Side-chain swaps in an antibody Fv against a bacterial translational machinery protein

The target is a bacterial translational machinery protein: MNNYVVWLDSKDAHIFSLKTTGIEKTHLKKSESDHHRTPKSDMHKDKNAEPYYHHLAERLKDADQVLLMGPGLAKTHFKDYLDSHEANTLAKKIIGIETVEKMTENQIMASARKFFKHYDLFNSPI

The starting Fv, with heavy (HC) and light (LC) chains each numbered sequentially: VH: QVQLVQSGAEVKKPGASVKVSCKAFGYFFKYSVTHWVRQAPGQGLEWVGWILNSKGRTNYAQKFQGRVTMTRDTSISTAYMELSRLRSDDTAVYYCARFSLIPSALDIWGQGTMVTVSS VL: DIQMTQSPSSVSASVGDRVTIACRASESVDGELNWYQQRPGKAPQLLIYADSTLHSGVPSRFSGSGSGTDFTLTINSLQPEDFATYYCQQYHKGRLTFGGGTKLEIK

The two are predicted to dock like this:
């Protein structure tokens, strides 16, 4: 079971893989998602955020369950991105979207473990 | 602004049913669990049950099994609780509350709906 | 189902006092005890979750402690706005149980 938690805002995503064998941490900056920029005349303002969300989605491609967290609208915009581009795949793996303030990595991990424990209780058969 | 807004007070006769609504604002209703809690006059809080808003799965307190039905409409972010075969000891304020899995508590409550059951 | 016993059922205290409210569960449940404050005529409000973590906006004079089956809520330097009824709450196997409540009256 590959459970992921992503804390994100408009600039940064902190990705934690909560695998049975341990925890993997990854940090994605919005500016770093532009490493392979194609020069362009730029026709659509929203596309500045799409490379960020695309790279985030690639980091989550083996996820079974994903919790999104963050203080602002980035988590909503990422969910909208997934609904548009990953509707039958990763979008269906989102099991929670929680508004939270900035947290330390330890706080994120503690909250995520509790979230997945409780989610399993509400969704488990008898 | 995160809030839950409930329907207005109800006066019912014994044997009737009541359906209370609870509309959510400012959060992702589909990914939340809605709880219902009642409080008889002068008494403590009593858990009635919950509904998983995404799937409509429910869990009811044993006391209400067979008399309570919880539903929701995710398109309007609204949860409902219906209690049938009312009796005078069902007179209470009925609260809806959001169970947030972070902090794993009832962190947002509706204003309450008074249901009075009298002859 | 879990039984939750609160004590005392009521307490009278003066502004500035330290008040302690106890909650005992019939079974141990890992880190899942919550406290709610209900002011007269109002809906309950979350005060403390996960045994001891203060909810956002809750004054630091409130604290929760305990583990296993025995928990306490402490109010240091009681203020007039703390006049309310306090409830502990746990969940077990997807079901919630509240304590009977403790009414805090100001002398």
């Amino acid at each position: 079971m590959n459970n992921y938690v992503v804390w994100l805002d408009s600039k940064d995503a902190h990705i934690f893989s909560l695998k049975t064998t341990g925890i993997e941490k990854t940090h994605l900056k919005k500016s770093e998602s532009d490493h392979h920029r194609t020069p362009k005349s730029d026709m659509h303002k929203d596309k500045n955020a799409e490379p960020y969300y695309h790279h985030l989605a690639e980091r989550l491609k083996d996820a079974d369950q994903v919790l999104l967290m963050g203080p602002g609208l980035a988590k909503t915009h990422f969910k909208d991105y997934l609904d548009s581009h990953e509707a039958n795949t990763l979008a269906k793996k989102i099991i929670g979207i929680e508004t939270v303030e900035k947290m330390t990595e330890n706080q994120i991990m503690a909250s995520a473990r509790k979230f997945f424990k409780h989610y399993d209780l509400f969704n488990s058969p008898i | 602004q995160v809030q839950l807004v409930q329907s207005g007070a109800e006066v019912k006769k014994p044997g009737a049913s009541v359906k209370v609504s609870c509309k959510a604002f400012g959060y992702f209703f589909k990914y939340s669990v809605t709880h219902w809690v009642r409080q008889a006059p002068g008494q403590g809080l009593e858990w009635v049950g919950w509904i998983l808003n995404s799937k409509g799965r429910t869990n009811y307190a044993q006391k209400f099994q067979g008399r309570v039905t919880m539903t929701r409409d995710t398109s309007i972010s609204t949860a409902y609780m219906e209690l049938s075969r009312l009796r005078s000891d069902d007179t209470a304020v009925y609260y809806c509350a959001r169970f947030s899995l972070i902090p794993s508590a009832l962190d947002i409550w509706g204003q309450g709906t008074m249901v009075t059951v009298s002859s | 189902d879990i039984q939750m016993t609160q004590s005392p059922s009521s307490v009278s205290a003066s502004v500035g006092d330290r008040v302690t409210i106890a909650c005992r569960a019939s079974e141990s449940v890992d880190g899942e005890l919550n406290w709610y404050q209900q002011r007269p005529g109002k809906a309950p409000q979350l005060l403390i979750y996960a045994d001891s973590t203060l909810h956002s906006g809750v004054p630091s004079r409130f604290s929760g402690s305990g583990s296993g089956t025995d928990f306490t809520l402490t109010i240091n330097s009681l203020q007039p706005e703390d006049f309310a009824t306090y409830y502990c709450q746990q969940y077990h196997k997807g079901r919630l149980t509240f304590g009977g409540g403790t009414k805090l009256e100001i002398k």

All structures and outcomes here are computed predictions, and none comes from an experiment.

1. What does LC Glu32→Gln / LC Ala50→Arg do to the starting design? It is predicted to impair binding, so the start remains the reference, the best design so far on which each round builds. LC Glu32 forms a salt bridge with target Lys117 and a hydrogen bond with His118, while LC Ala50 grazes target Lys114. The variant cannot be placed reliably, but removing an acid and adding a base near two lysines is probably unfavorable.

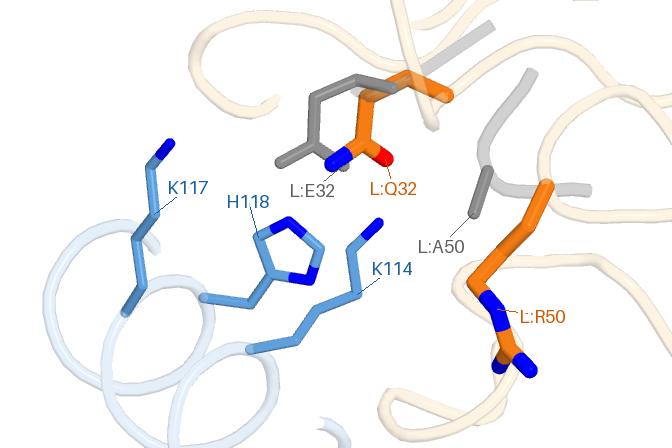
LC Glu32→Gln / LC Ala50→Arg near target Lys114, Lys117 and His118, with old side chains gray, new ones orange and target residues blue. The close-ups each come from a single predicted structure, whose polar contacts are dashed; a bond that most other predictions lack is treated as absent in the text.

2. How does HC Tyr31→Arg / HC Val33→Lys / HC Arg57→Leu fare? It is far inferior by the score, and its binding geometry is uncertain. In the reference, HC Tyr31 lies along target Ile95, Gly96 and Ile97 and hydrogen-bonds to Lys79. HC Val33 touches target Phe122, and HC Arg57 bonds to the target backbone from Phe122 to Ser124. Placing two charges against largely nonpolar surfaces may explain the loss.

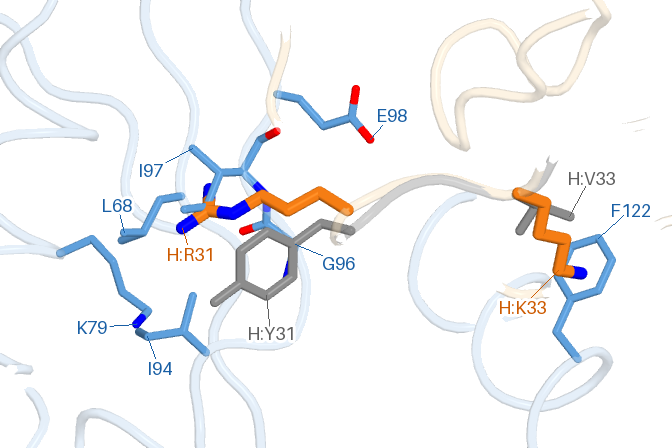
HC Tyr31→Arg / HC Val33→Lys laid onto the reference pose, with target Lys79, Ile94, Ile97 and Phe122 among the residues drawn.

3. What follows from HC Leu52→Ile / LC Gly31→Leu / LC Tyr91→Pro? Predicted binding is greatly impaired. Beforehand, HC Leu52 only brushes target Phe122 and Asn123, the LC Gly31 backbone bonds to target Lys114, and LC Tyr91 rests on target His118. Proline could distort its loop as well as remove that ring contact, but there is no dependable model of the new complex to check.

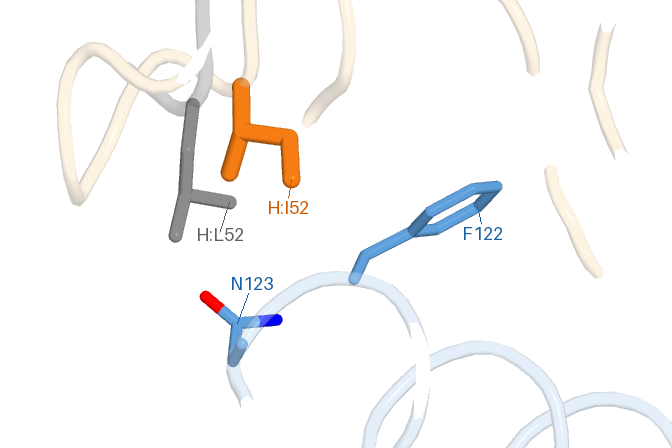
HC Leu52→Ile beside target Phe122 and Asn123.

4. Does HC Phe28→Met / LC Glu32→Asp change the standing? The pair is inferior by the score. HC Phe28 covers target Thr76 and Ile97, and LC Glu32 reaches target Lys117 and His118. The new contacts are unresolved. Both swaps keep the general chemistry, so ring shape or the acid's reach may matter, aspartate being one carbon shorter.

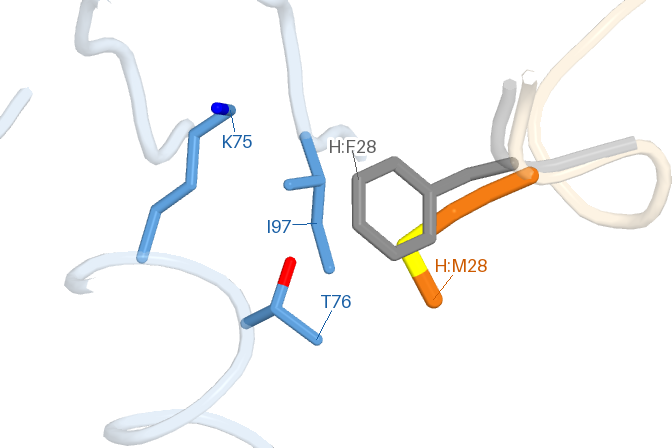
HC Phe28→Met beside target Lys75, Thr76 and Ile97.

5. What happens with HC Phe28→Arg / HC Tyr31→Arg / LC Tyr91→Glu? These swaps are predicted to impair binding severely, and no clear docking emerges. Three aromatic rings become charged groups: the HC pair that shares target Ile97, and the LC ring against target His118. Lost packing is a likely cost, and the arginines may also be repelled by target Lys75 and Lys79.

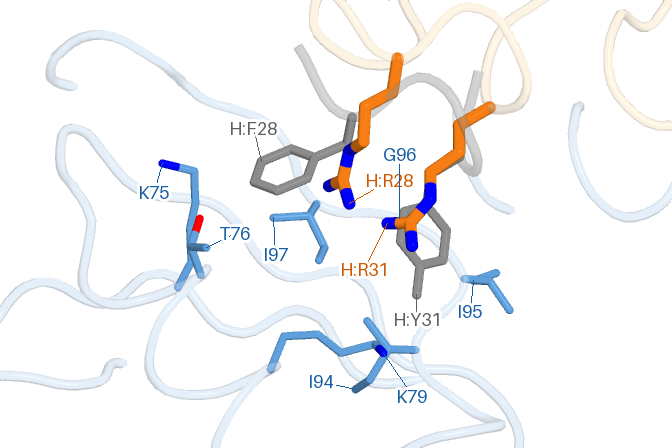
HC Phe28→Arg / HC Tyr31→Arg near target Lys75, Thr76, Lys79 and Ile94 through Ile97.

6. Where does HC Phe28→Ser / LC Glu32→Ala land? By the score, it is far inferior to the reference. Serine is too small to cover target Thr76 and Ile97 as phenylalanine does, and alanine cannot bond to target Lys117 or His118. The variant's placement is unsure, but weakening two separate patches at once plausibly accounts for the drop.

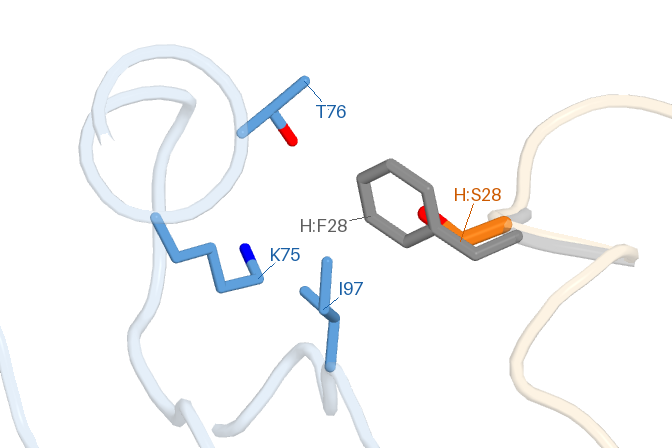
HC Phe28→Ser with target Lys75, Thr76 and Ile97.

7. And what about HC Phe28→Ser / LC Tyr91→Lys? A large impairment of binding is predicted, without a trustworthy structure. The ring on target Thr76 and Ile97 disappears again, and the ring on target His118 becomes a positive chain near a helix already rich in lysine. Neither swap can be blamed alone.

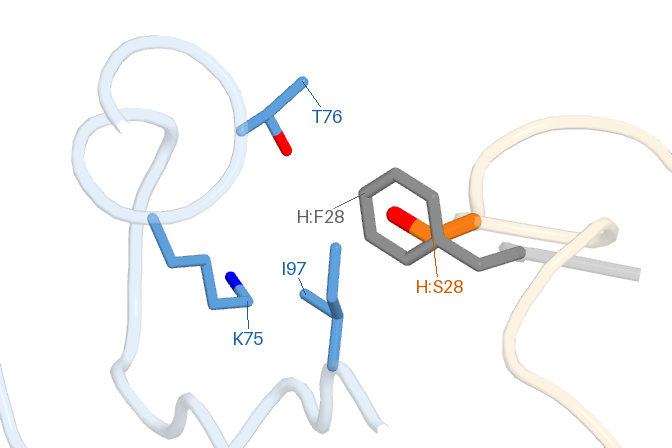
HC Phe28→Ser shown against target Lys75, Thr76 and Ile97.

8. How does HC Arg57→Phe / LC Tyr91→Arg compare? It proves far inferior by the score, leaving the start as the reference. Phenylalanine cannot donate arginine's hydrogen bonds to the target backbone at Phe122 through Ser124, and a positive group replaces the ring beside target His118. Either could hurt, though the new arrangement remains undetermined.

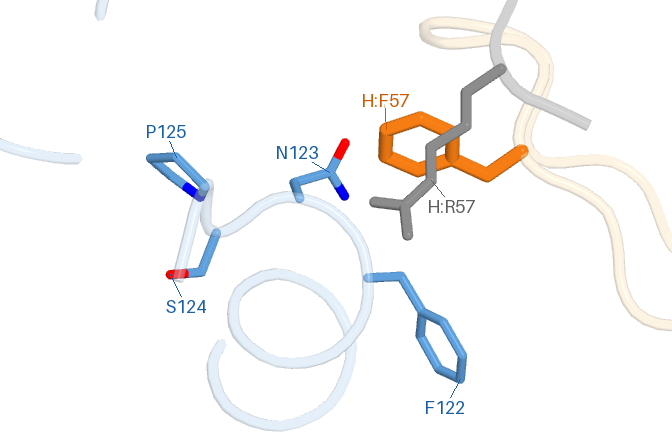
HC Arg57→Phe near target Phe122, Asn123, Ser124 and Pro125.

9. What is the effect of LC Tyr91→Leu? It is predicted to improve binding and becomes the reference. Tyrosine contacts only target His118, whereas leucine meets His118, Leu121 and Phe122, suggesting that a branched nonpolar side chain fits this helix face better. Elsewhere, HC Leu52 settles against target Phe122 and LC Glu32 against target His118, while HC Arg57 loses its bond to the target Asn123 backbone.

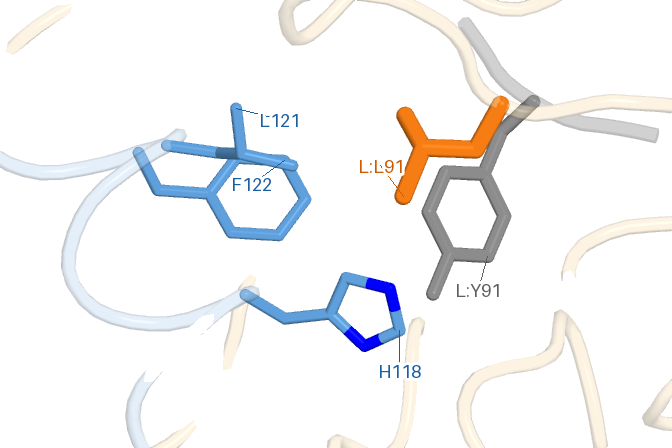
LC Tyr91→Leu beside target His118, Leu121 and Phe122.

10. What comes of HC Leu52→Ser / HC Ser100→His / LC Leu91→Asp? The result is inferior by the score and is dropped. HC Ser52 trades packing on target Phe122 for a hydrogen bond to Asn123, and HC His100 turns a glancing contact with target Glu98 into another. However, LC Asp91 merely skims target His118, leaving Leu121 and Phe122, and LC Glu32 loses its hold on that histidine. The added polar bonds apparently do not repay the lost nonpolar contact.

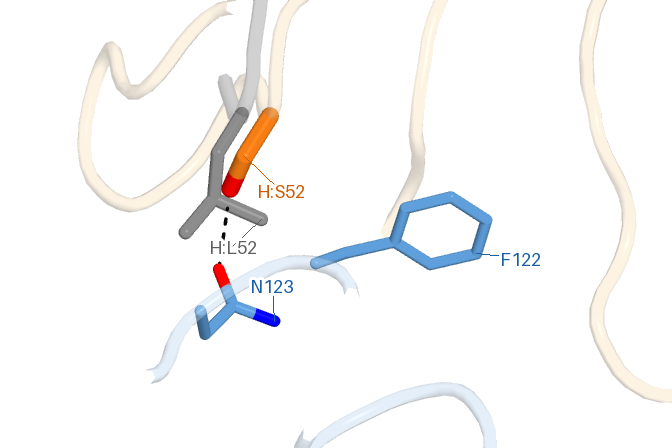
HC Leu52→Ser near target Phe122 and Asn123.

11. How does the design respond to HC Trp50→Ser / LC Glu32→Arg? Binding is predicted to be heavily impaired. HC Trp50 lies against target Phe122, and LC Glu32 engages target Lys117 and His118. No convincing complex is modelled, but serine would probably leave a gap, and arginine would face a like charge.

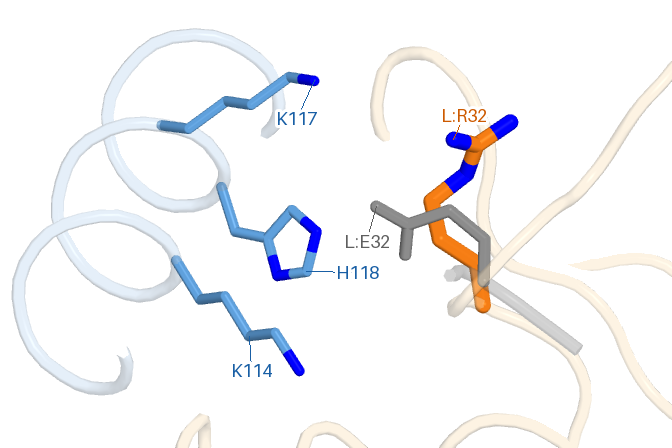
LC Glu32→Arg near target Lys114, Lys117 and His118.

12. Does HC Tyr31→Asn / HC Ser104→Thr / LC Glu32→Arg help or hurt? The trio is far inferior by the score, with contacts too uncertain to read. In the reference, HC Tyr31 spans target Ile94 through Ile97, and HC Ser104 touches target Lys114 and bonds to His118. Losing the ring, crowding the helix with a methyl group and reversing the charge opposite target Lys117 could each contribute.

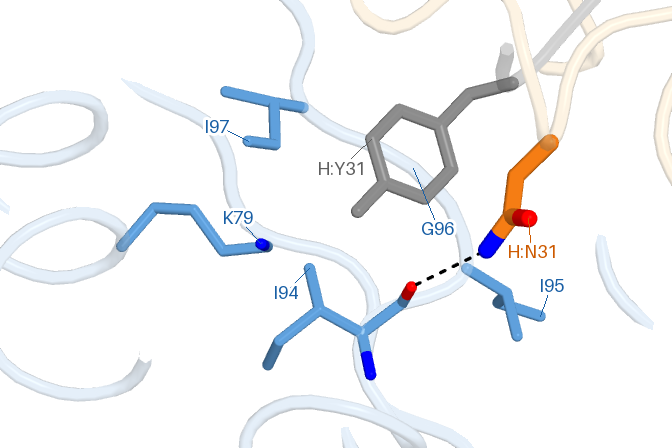
HC Tyr31→Asn beside target Lys79 and Ile94 through Ile97.

13. What does HC Leu52→His / HC Arg57→Glu bring? It is predicted to impair binding sharply. HC His52 leans on target Asn123 where leucine met Phe122, and HC Glu57, like the arginine, makes only faint contact. HC Lys55 loses its hydrogen bond to target Asn123, while HC Tyr31 gains contact with target Lys79. These modest shifts do not fully explain so large a fall.

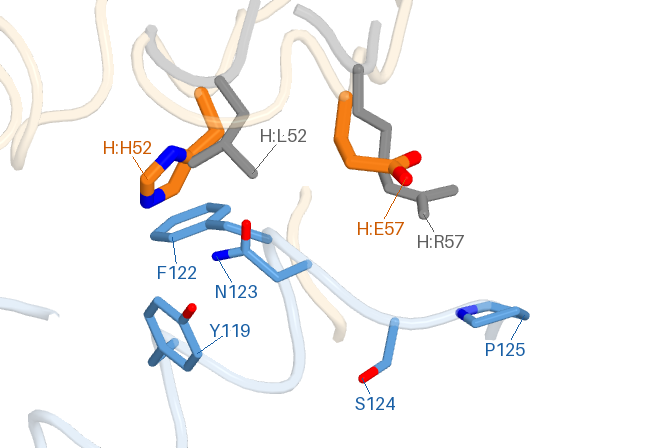
HC Leu52→His / HC Arg57→Glu near target Tyr119 and Phe122 through Pro125.

14. Where does HC Leu52→Phe / HC Arg57→Leu / LC Gly31→Ile stand? It is superior by the score, and all three swaps enter the reference. HC Phe52 extends from target Phe122 to Tyr119 and Asn123, and HC Leu57 rests on target Asn123 and Pro125. LC Ile31 contacts target His118 and Leu121 in place of glycine's backbone bond to Lys114. LC Glu32 moves its salt bridge from target Lys117 to Lys114 and loses its His118 bond. Broader nonpolar coverage may be the gain, though no swap is isolated.

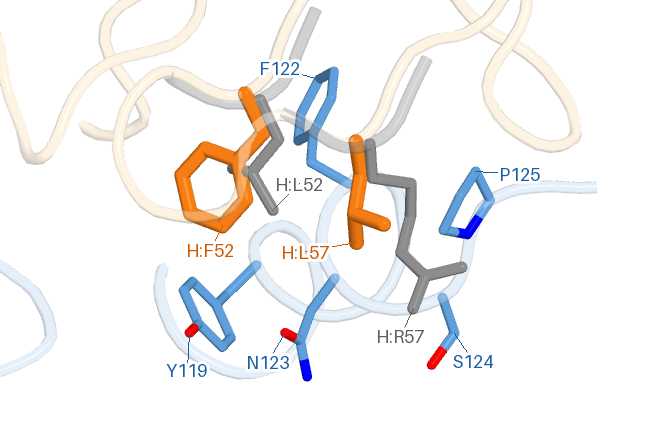
HC Leu52→Phe / HC Arg57→Leu near target Tyr119 and Phe122 through Pro125.

15. What results from HC Lys55→Arg / HC Leu101→Val / LC Glu32→Arg? The prediction is for greatly impaired binding, so the reference holds. HC Lys55 bonds to target Asn123, HC Leu101 nestles among target Phe115, His118, Tyr119 and Phe122, and LC Glu32 pairs with target Lys114. The variant has no settled position, but valine's shorter reach and the charge reversal are plausible costs.

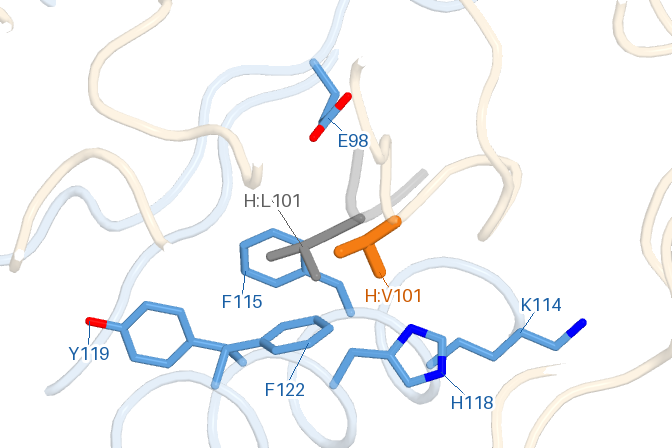
HC Leu101→Val among target Glu98, Lys114, Phe115, His118, Tyr119 and Phe122.

16. How does HC Pro103→Leu / HC Ser104→Gly turn out? It is far superior by the score, and both swaps are kept. Proline has no steady target contact and serine bonds to target His118, which both replacements only graze. That histidine instead gains packing from HC Phe99 and hydrogen bonds from the HC Leu101 backbone and LC Glu32. Some contacts lapse: HC Leu101 with target Tyr119, LC Glu32 with target Lys114, and LC Leu91 with target Phe122. The benefit seems indirect, perhaps from a more flexible loop resettling around the histidine.

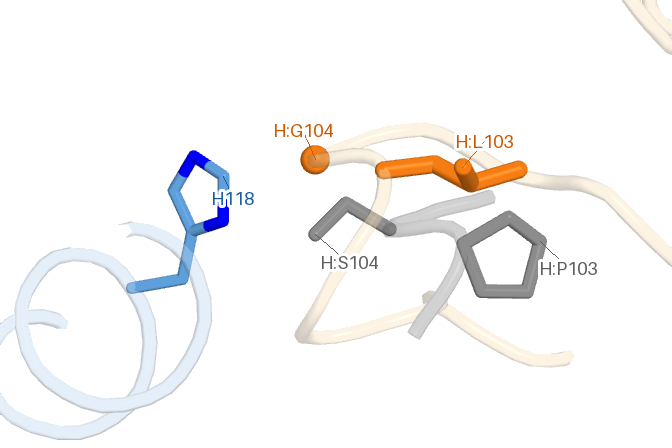
HC Pro103→Leu / HC Ser104→Gly beside target His118.

The best design overall, far superior to the start by the score, carries HC Leu52→Phe / HC Arg57→Leu / HC Pro103→Leu / HC Ser104→Gly / LC Gly31→Ile / LC Tyr91→Leu: VH: QVQLVQSGAEVKKPGASVKVSCKAFGYFFKYSVTHWVRQAPGQGLEWVGWIFNSKGLTNYAQKFQGRVTMTRDTSISTAYMELSRLRSDDTAVYYCARFSLILGALDIWGQGTMVTVSS VL: DIQMTQSPSSVSASVGDRVTIACRASESVDIELNWYQQRPGKAPQLLIYADSTLHSGVPSRFSGSGSGTDFTLTINSLQPEDFATYYCQQLHKGRLTFGGGTKLEIK

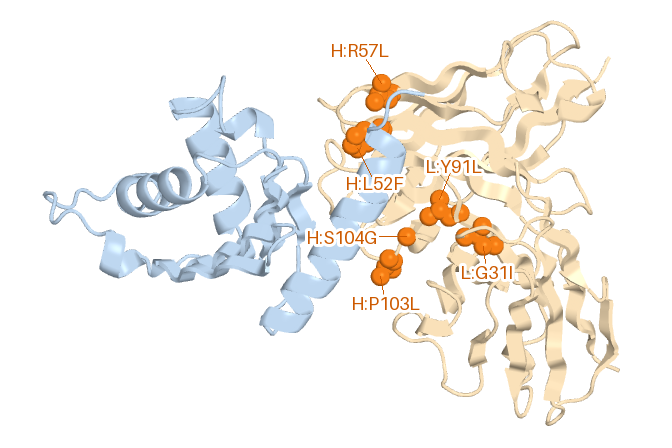
The final complex, with the target pale blue, the binder pale orange and side chains that differ from the start as orange spheres.

What does this target want from a binder? The predictions favor nonpolar coverage of its helix face from Phe115 to Phe122. In the confidently modelled final interface, HC Val33, Trp50, Phe52, Phe99 and Leu101 surround target Phe122, HC Ile102 meets target Phe115, and LC Leu91 meets target Leu121. Aromatic HC Phe28 and Tyr31 cover a second patch around target Ile97.

The favored polar contacts are LC Glu32 with target Lys117 and His118, the HC Leu101 backbone with target His118, and HC Lys55 with target Asn123. Leucine and glycine at HC 103 and 104 are favored as a pair, probably for loop shape. The predictions disfavor charged side chains at LC 91, loss of the aromatic rings at HC 28, 31 and 50, polar residues at HC 52 and replacement of LC Glu32, though each of these cautions rests on swaps made in combination.